# Side-chain swaps in a minibinder against riboflavin kinase

A histidine, its ring available for both packing and hydrogen bonding, sits in a surface loop of the target, a riboflavin kinase from the Patescibacteria group. A 79-residue minibinder starts with its helix 4 against this ring and its helix 3 across the neighbouring surface.

Target sequence: MFTTPIIFSGRVERGEGMARRLGCPTANLAVQEGTVIPALGVYVGETEFASRWYPSLVCVNDGRDGSHLKVEVHLLHRDVDELEGSLLVVRLFEKIRDLLPWEDEDHMSRVITQDLRQADEWFKATAEHRPA

Starting binder: MPEKEKTWKEVLNMSEEELREYFKENPIVESRQKLLKRKYKLKRKEKAGEASEEEREELKVIKKSSKLIYRIFDELARQ

Predicted starting complex, target first:
């Protein structure tokens, strides 16, 4: 867990992600150029929407060609479609894994299941130590 | 061995009280993921005009159940 969370903001863009097909729908976040974001990977964090923080799984990646930073947010306890068009603030607590190359739907579904399990466990284990 | 999480069929058959008790101890990661996968598949079929009458009815039930599950889980996570 980071000693101080990495915090950034961005507006939700329309987009279609493969993760929706795998049961992990995400909101795509357009971050401003020059935003300091950590290394590529999958993180546990929280997303602020309507003055409340929601447990999140956050993927930081560089897209198909590696030239454009992409941030995808999944809310563990809320429908991400409610976020469309909104400005979000995201805080990242810990990287749980590096990005993995695409293989097939069954393999990627199992990877996402493990990500979701790790996130659920992380939030349960850290409930006493997270910011209000 | 740890008990497996409930399937989406099992979740669809649970009462609200049963769901609240279950979620207090066992967040339903795999069942939630499977439910969302099925929901997305059926929404795609409906948009394409390929959903049967049974599949359209299933989608209505899934939408209702997923809203209930998210509401309960969100409420418990805030305690």
């Amino acid at each position: 867990m980071f000693t101080t969370p990495i915090i950034f903001s961005g507006r939700v863009e329309r987009g279609e992600g493969m993760a929706r097909r795998l049961g992990c729908p995400t909101a795509n976040l357009a971050v401003q150029e020059g935003t300091v974001i950590p290394a590529l990977g999958v993180y546990v964090g929280e997303t602020e929407f309507a003055s409340r923080w929601y447990p999140s799984l956050v993927c930081v990646n560089d897209g198909r060609d590696g030239s454009h930073l992409k941030v995808e947010v999944h809310l563990l306890h809320r429908d991400v479609d409610e976020l469309e068009g909104s400005l979000l603030v995201v805080r990242l607590f810990e990287k749980i894994r590096d990005l993995l190359p695409w293989e097939d739907e069954d393999h990627m579904s199992r990877v996402i299941t493990q990500d979701l399990r790790q996130a659920d466990e992380w939030f349960k284990a850290t409930a006493e130590h997270r910011p209000a | 061995m740890p008990e497996k999480e409930k399937t989406w069929k099992e979740v669809l058959n649970m009462s609200e009280e049963e769901l609240r008790e279950y979620f207090k101890e066992n967040p339903i990661v795999e069942s939630r993921q499977k439910l969302l996968k099925r929901k997305y598949k059926l929404k795609r079929k409906e948009k394409a005009g390929e959903a049967s009458e049974e599949e359209r009815e299933e989608l209505k039930v899934i939408k209702k159940s997923s809203k209930l599950i998210y509401r309960i889980f969100d409420e418990l996570a805030r305690q």

Every structure and binding outcome here is computed, not measured. Each swap changes a binder residue in the current lead, the best design so far.

## Step 1: Y70E/R78D

Q: In helix 4, Y70 rests on target H77 and R78, while the binder's own R78 lies against the like-charged target R52. After Y70E/R78D, how well is this binder predicted to bind?

A: Probably about as well as before, so the starting design stays. E70 forms a salt bridge with target R78, and D78 with target R52. Exposed charge pairs may barely repay the cost of shedding water and losing aromatic packing.

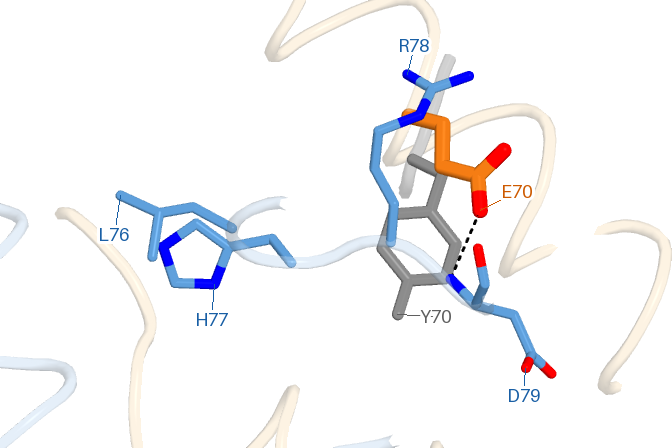
Y70E beside target H77, R78 and D79, with the old side chain gray, the new one orange and target residues blue. These views use one predicted model apiece and draw its polar contacts as dashes; some don't hold up in repeat predictions, and the text doesn't count them.

## Step 2: E30K/K37D

Q: In helix 3, E30 pairs with target R117, while K37 touches target L22 and hydrogen-bonds to S109. How does E30K/K37D fare against the current lead?

A: It is predicted to fare far worse, with no reliable bound arrangement. Reversing both charges plausibly creates repulsion, for instance between K30 and target R117, though neither swap is isolated.

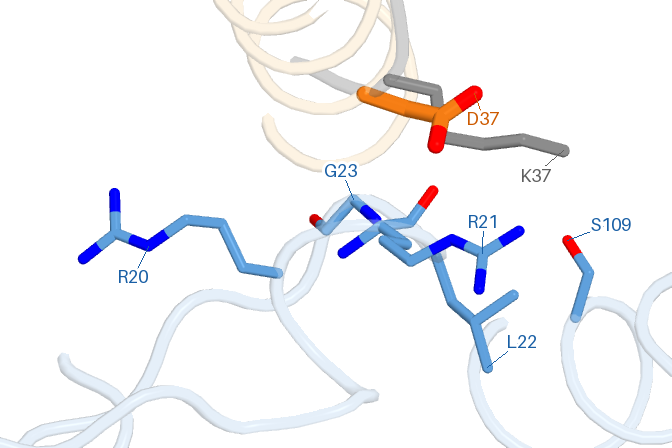
K37D, laid onto the earlier design's pose, near target L22 and S109.

## Step 3: K37L/Y40N

Q: K37 meets target L22 and S109, and Y40, a helical turn along, lies against target R20 and R21. Is K37L/Y40N expected to enhance affinity, reduce it or be neutral?

A: Strongly affinity-reducing, by prediction. The binder cannot be placed with confidence. Leucine has no hydrogen-bonding tip and asparagine lacks tyrosine's broad ring, so either loss could matter.

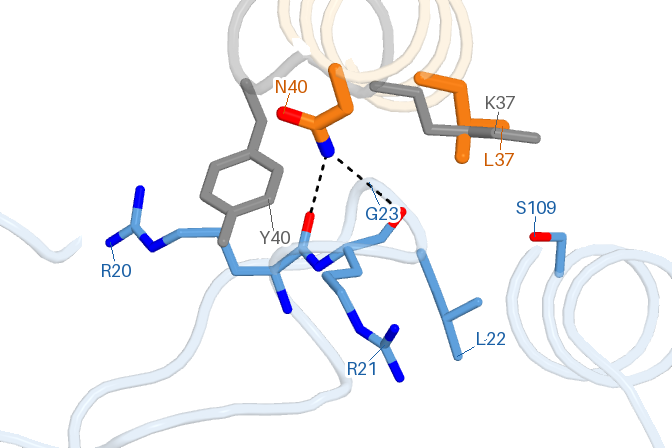
K37L/Y40N with target R20, R21, L22 and S109.

## Step 4: V29K/F73Y

Q: Loop residue V29 nestles against target L116, R117 and D120, and F73 in helix 4 touches target H77. After V29K/F73Y, how well is the binder expected to bind?

A: Probably far less well, and its position on the target becomes uncertain. Lysine may be repelled by target R117, but the added hydroxyl at 73 could also contribute.

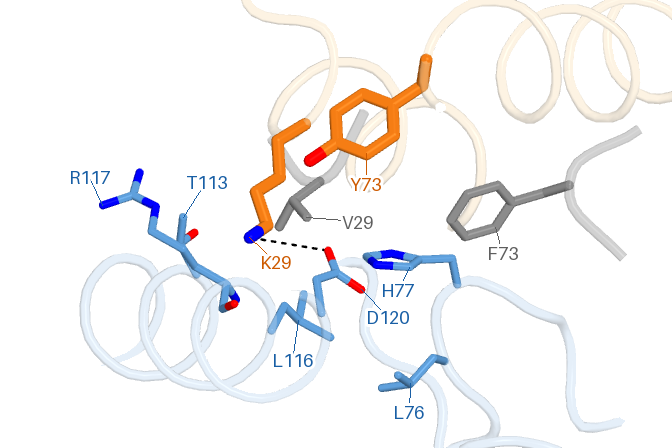
V29K/F73Y with target H77, L116, R117 and D120.

## Step 5: Q33R/S65V

Q: Q33 in helix 3 hydrogen-bonds to the target's S109, T113 and L22 backbone, and touches its G23 and L116. S65 in helix 4 makes no lasting contact. How does Q33R/S65V fare?

A: It fares better in the prediction and becomes the current lead. R33 keeps the bonds to target L22 and S109 but leaves T113 and L116. Binder E30 now hydrogen-bonds to target T113, and binder Y40 to target D81. Arginine may let helix 3 settle more favorably, although valine could help through the binder's fold.

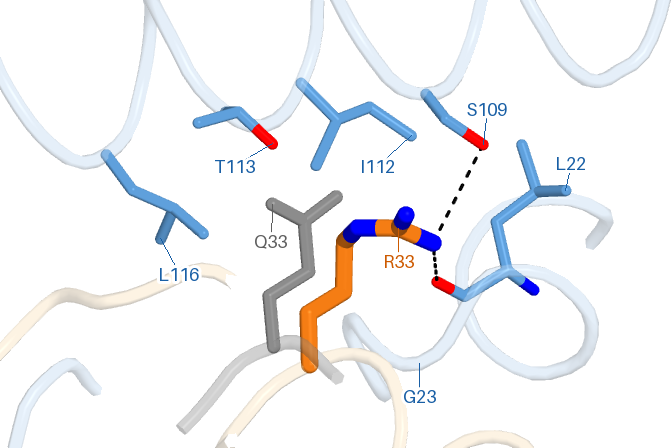
Q33R among target L22, G23, S109 and T113.

## Step 6: N26T/R33M

Q: Loop residue N26 has no regular target partner, while R33 bonds to the target's S109 and L22 backbone. How would you categorise the predicted effect of N26T/R33M on affinity?

A: Affinity-reducing, as modelled. M33 turns to target I112, T113 and L116, and both hydrogen bonds vanish. Glutamine and arginine can donate such bonds whereas methionine cannot, which likely matters, though N26T is not tested alone.

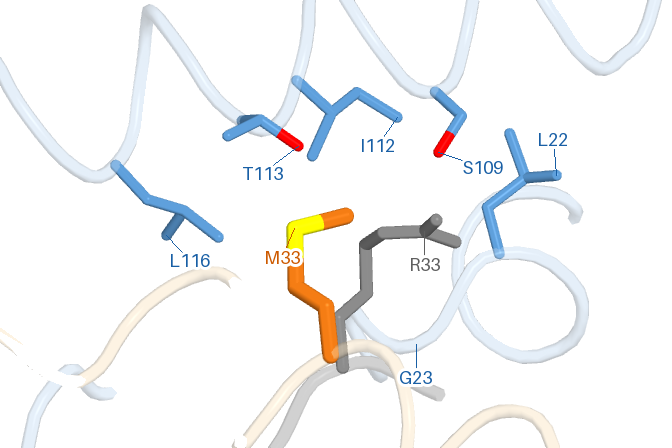
R33M with target L22, S109, I112, T113 and L116.

## Step 7: K37Y/F73Y

Q: K37 now lies on target L22 and pairs with E105, while F73 meets target H77. After K37Y/F73Y, how well is the binder predicted to bind?

A: Probably less well than before. Y73 keeps its contact, and Y37 touches target R21 and L22 but forms no salt bridge. Binder Y40 loses its hydrogen bonds to target R20 and D81, suggesting that a ring at 37 may disturb its neighbour.

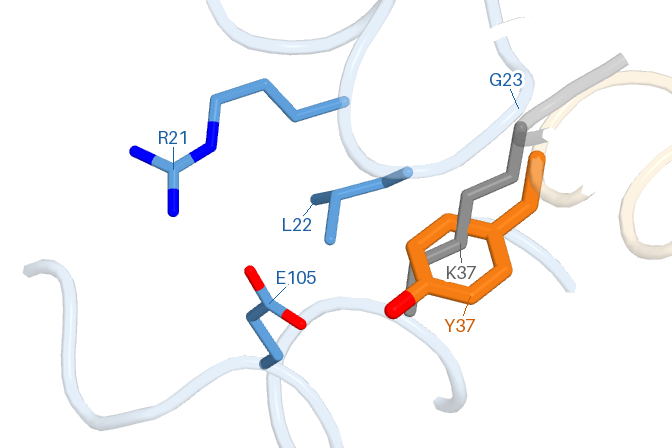
K37Y near target R21, L22 and E105.

## Step 8: N26Y/Y40E

Q: N26 lacks a stable contact, whereas Y40 hydrogen-bonds to target R20 and D81 and leans on P25. How does N26Y/Y40E compare with the current lead?

A: It is computed to fare far worse, and no dependable complex emerges. Glutamate removes the ring and brings negative charge toward target D81, a plausible cause, although N26Y may share the blame.

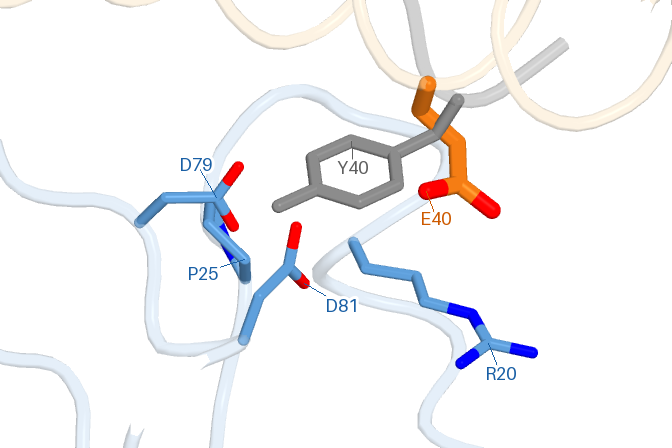
Y40E with target R20, P25, D79 and D81.

## Step 9: I28E/K37Y

Q: Loop residue I28 covers target L116 and D120, and K37 engages target L22 and E105. Is I28E/K37Y predicted to be affinity-enhancing, affinity-reducing or affinity-neutral?

A: Sharply affinity-reducing in the model, with no trustworthy placement. Beyond any cost of K37Y, an acid at 28 probably suits neither the target's greasy L116 nor its acidic D120.

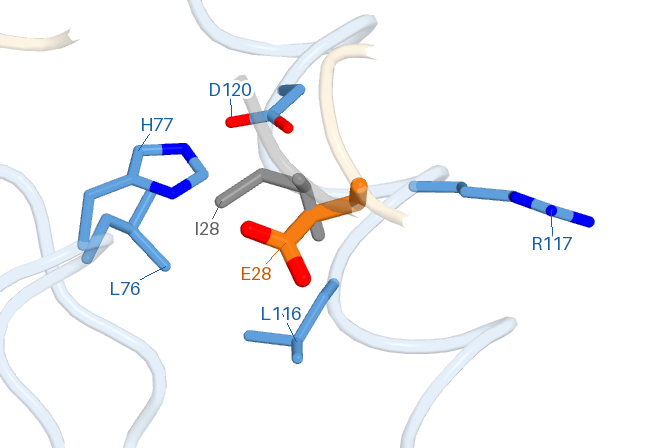
I28E near target L116, R117 and D120.

## Step 10: V29S/V61R

Q: In the current lead, neither V29 in the loop nor V61 in helix 4 consistently touches the target. After V29S/V61R, how well is the binder expected to bind?

A: Probably better than before, and both swaps are carried forward. Neither new residue holds a contact. Elsewhere, binder R44 gains a salt bridge with target E16, while binder R32 and K39 lose polar links. The contacts do not clearly explain the gain.

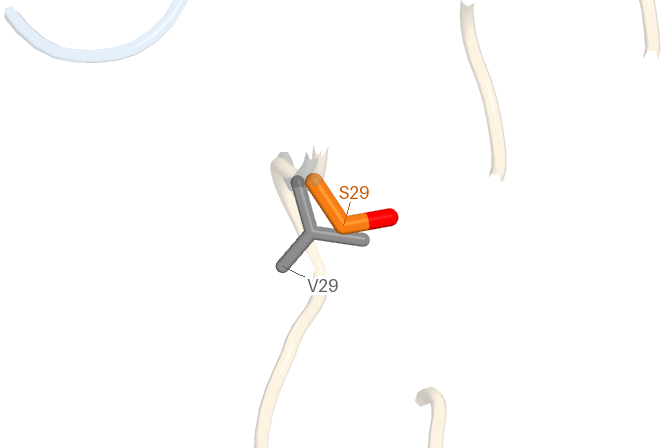
V29S, with no target residue close enough to draw.

## Step 11: K39P/R44W

Q: In helix 3, K39 only grazes target D81, and R44 pairs with target E16 near the like-charged R21. How does K39P/R44W fare?

A: It fares far worse by prediction, leaving the binding mode unresolved. Proline lacks the backbone hydrogen that a helix needs, so it probably distorts helix 3. The bulky tryptophan may add to the damage.

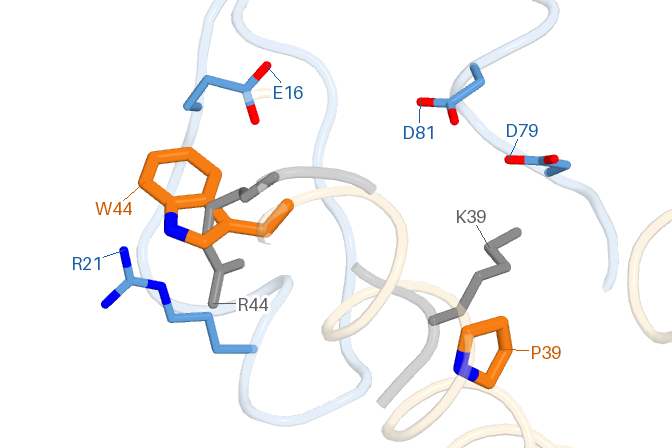
K39P/R44W with target E16, R21, D79 and D81.

## Step 12: L36H/Y40W

Q: L36 in helix 3 sits over target G23, and Y40 fits among target R20, P25 and D81. Which way, if any, is L36H/Y40W expected to move affinity?

A: It is predicted to be strongly affinity-reducing. H36 touches target G23 and P25, while W40 lies on target R20 and R21 without tyrosine's hydrogen bonds. An aromatic ring alone may not suffice at 40, and polar histidine may fit poorly at 36.

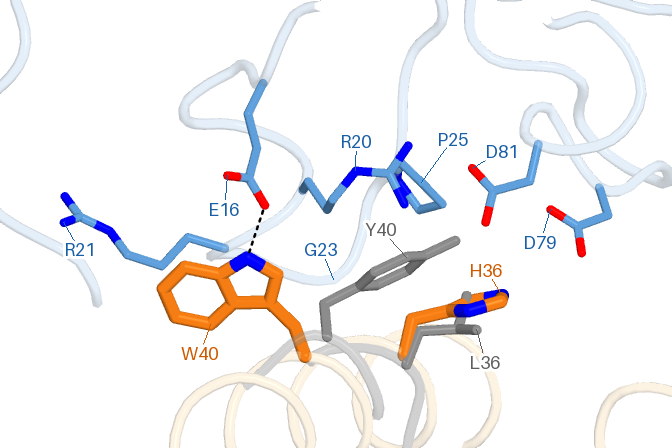
L36H/Y40W with target R20, R21, G23, P25 and D81.

## Step 13: W8Y/F73N

Q: W8 in helix 1 has no persistent target contact, and F73 rests on target H77. After W8Y/F73N, how well is the binder predicted to bind?

A: Probably about as well as before, so the current lead stands. N73 still touches target H77, which suggests that this contact does not require a ring on the binder.

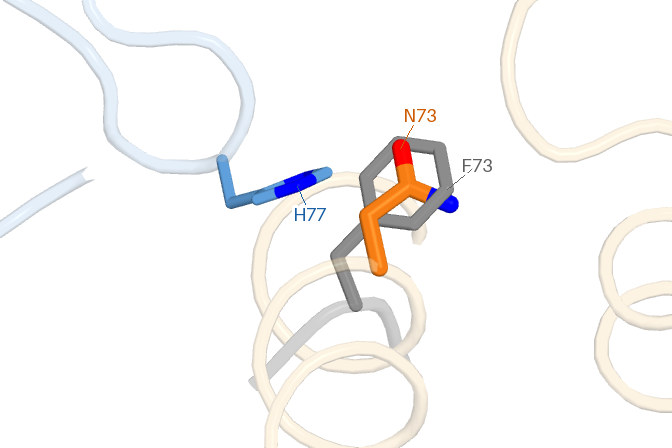
F73N beside target H77.

## Step 14: E30D/R78M

Q: E30 hydrogen-bonds to target T113, and binder R78 sits near the positive target R52. How does E30D/R78M fare against the current lead?

A: About equally, as computed, and it is not kept. The shorter D30 preserves the hydrogen bond, while M78 finds no regular partner. Any relief from repulsion may be small, or offset by binder K37 losing its bridge to target E105.

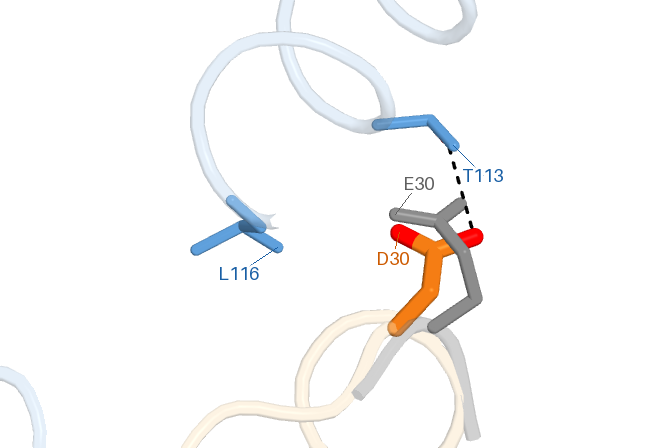
E30D near target T113 and L116, with the old binder laid onto the new pose.

## Step 15: K43A/R44A

Q: Late in helix 3, K43 pairs with target D81 and R44 with target E16. How would you categorise the predicted effect of K43A/R44A?

A: Affinity-neutral in the model, leaving the current lead unchanged. Neither alanine engages the target, so both salt bridges go. They seem to contribute little overall, perhaps because water competes for these flexible, charged groups.

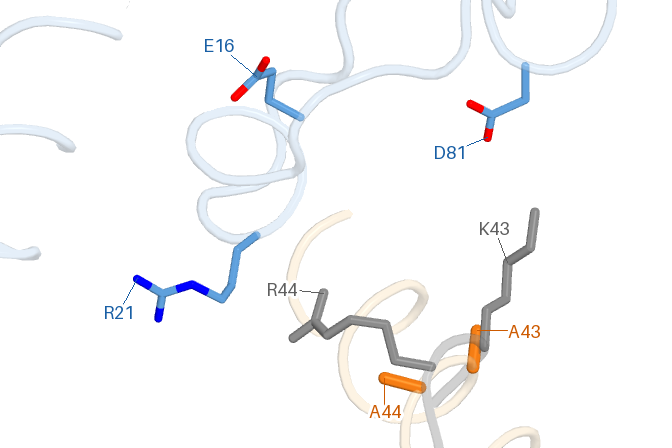
K43A/R44A with target E16, R21 and D81.

## Step 16: S31G/F73L

Q: S31, early in helix 3, makes no sustained contact, and F73 meets target H77. After S31G/F73L, how well is the binder expected to bind?

A: Probably better than before, making this the current lead. L73 stays against target H77, and G31 has no partner. Binder E5 and K39 gain salt bridges with target R117 and D79 respectively, and binder P27 reaches target D120. These scattered gains suggest a small resettling that either swap could cause.

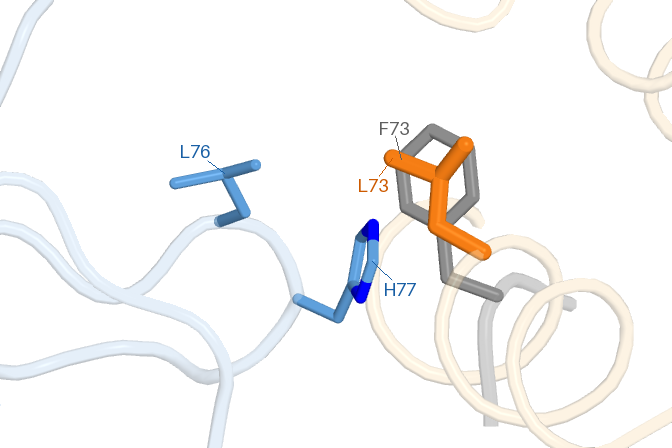
F73L beside target L76 and H77.

## Step 17: L36V/K37Y

Q: L36 covers target G23, and K37 contacts target L22 and E105. How does L36V/K37Y fare?

A: It is predicted to fare far worse. V36 touches target G23 and P25, Y37 trades both of lysine's partners for target R21, and binder E30 lets go of target T113. Valine is shorter and less suited to helices than leucine, so it may compound the cost of replacing K37.

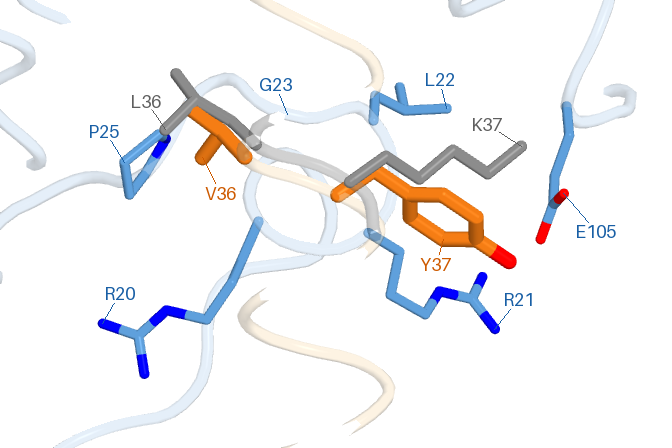
L36V/K37Y with target R21, L22, G23, P25 and E105.

## What this target wants from a binder

The best design overall comes from step 16. It carries V29S/S31G/Q33R/V61R/S65V/F73L, has a confidently modelled interface, and is predicted to bind far better than the start.

Final binder: MPEKEKTWKEVLNMSEEELREYFKENPISEGRRKLLKRKYKLKRKEKAGEASEEEREELKRIKKVSKLIYRILDELARQ

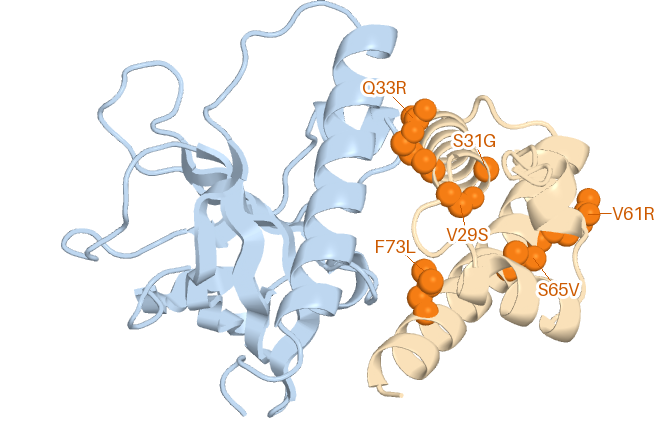
The whole final complex, with the target pale blue, the binder pale orange and side chains that differ from the start as orange spheres.

Because the swaps come in pairs, preferences at single positions are inferences. The predictions favor an unbroken helix 3, with binder positions 33, 36, 37 and 40 carrying the interface. Position 33 suits a hydrogen-bond donor such as arginine, reaching the target's S109 and L22 backbone. Leucine at 36 covers target G23, and lysine at 37 lies along target L22 toward E105. Tyrosine at 40 supplies both packing and hydrogen bonds around target R20, P25 and D81.

Around this core, the predictions favor a hydrophobic residue at 28 against target L116, an acid of either length at 30 by target T113, and leucine at 73 on target H77, where an aromatic ring appears unnecessary. Peripheral salt bridges seem to count for little, whether added at binder positions 70 and 78 or removed at 43 and 44.

They disfavor proline within helix 3, an acid at 28, reversed charges at 30 and 37, and the variants carrying lysine at 29, methionine at 33 or tyrosine at 73. Every tested variant that replaces binder L36, K37 or Y40 is predicted to bind less well.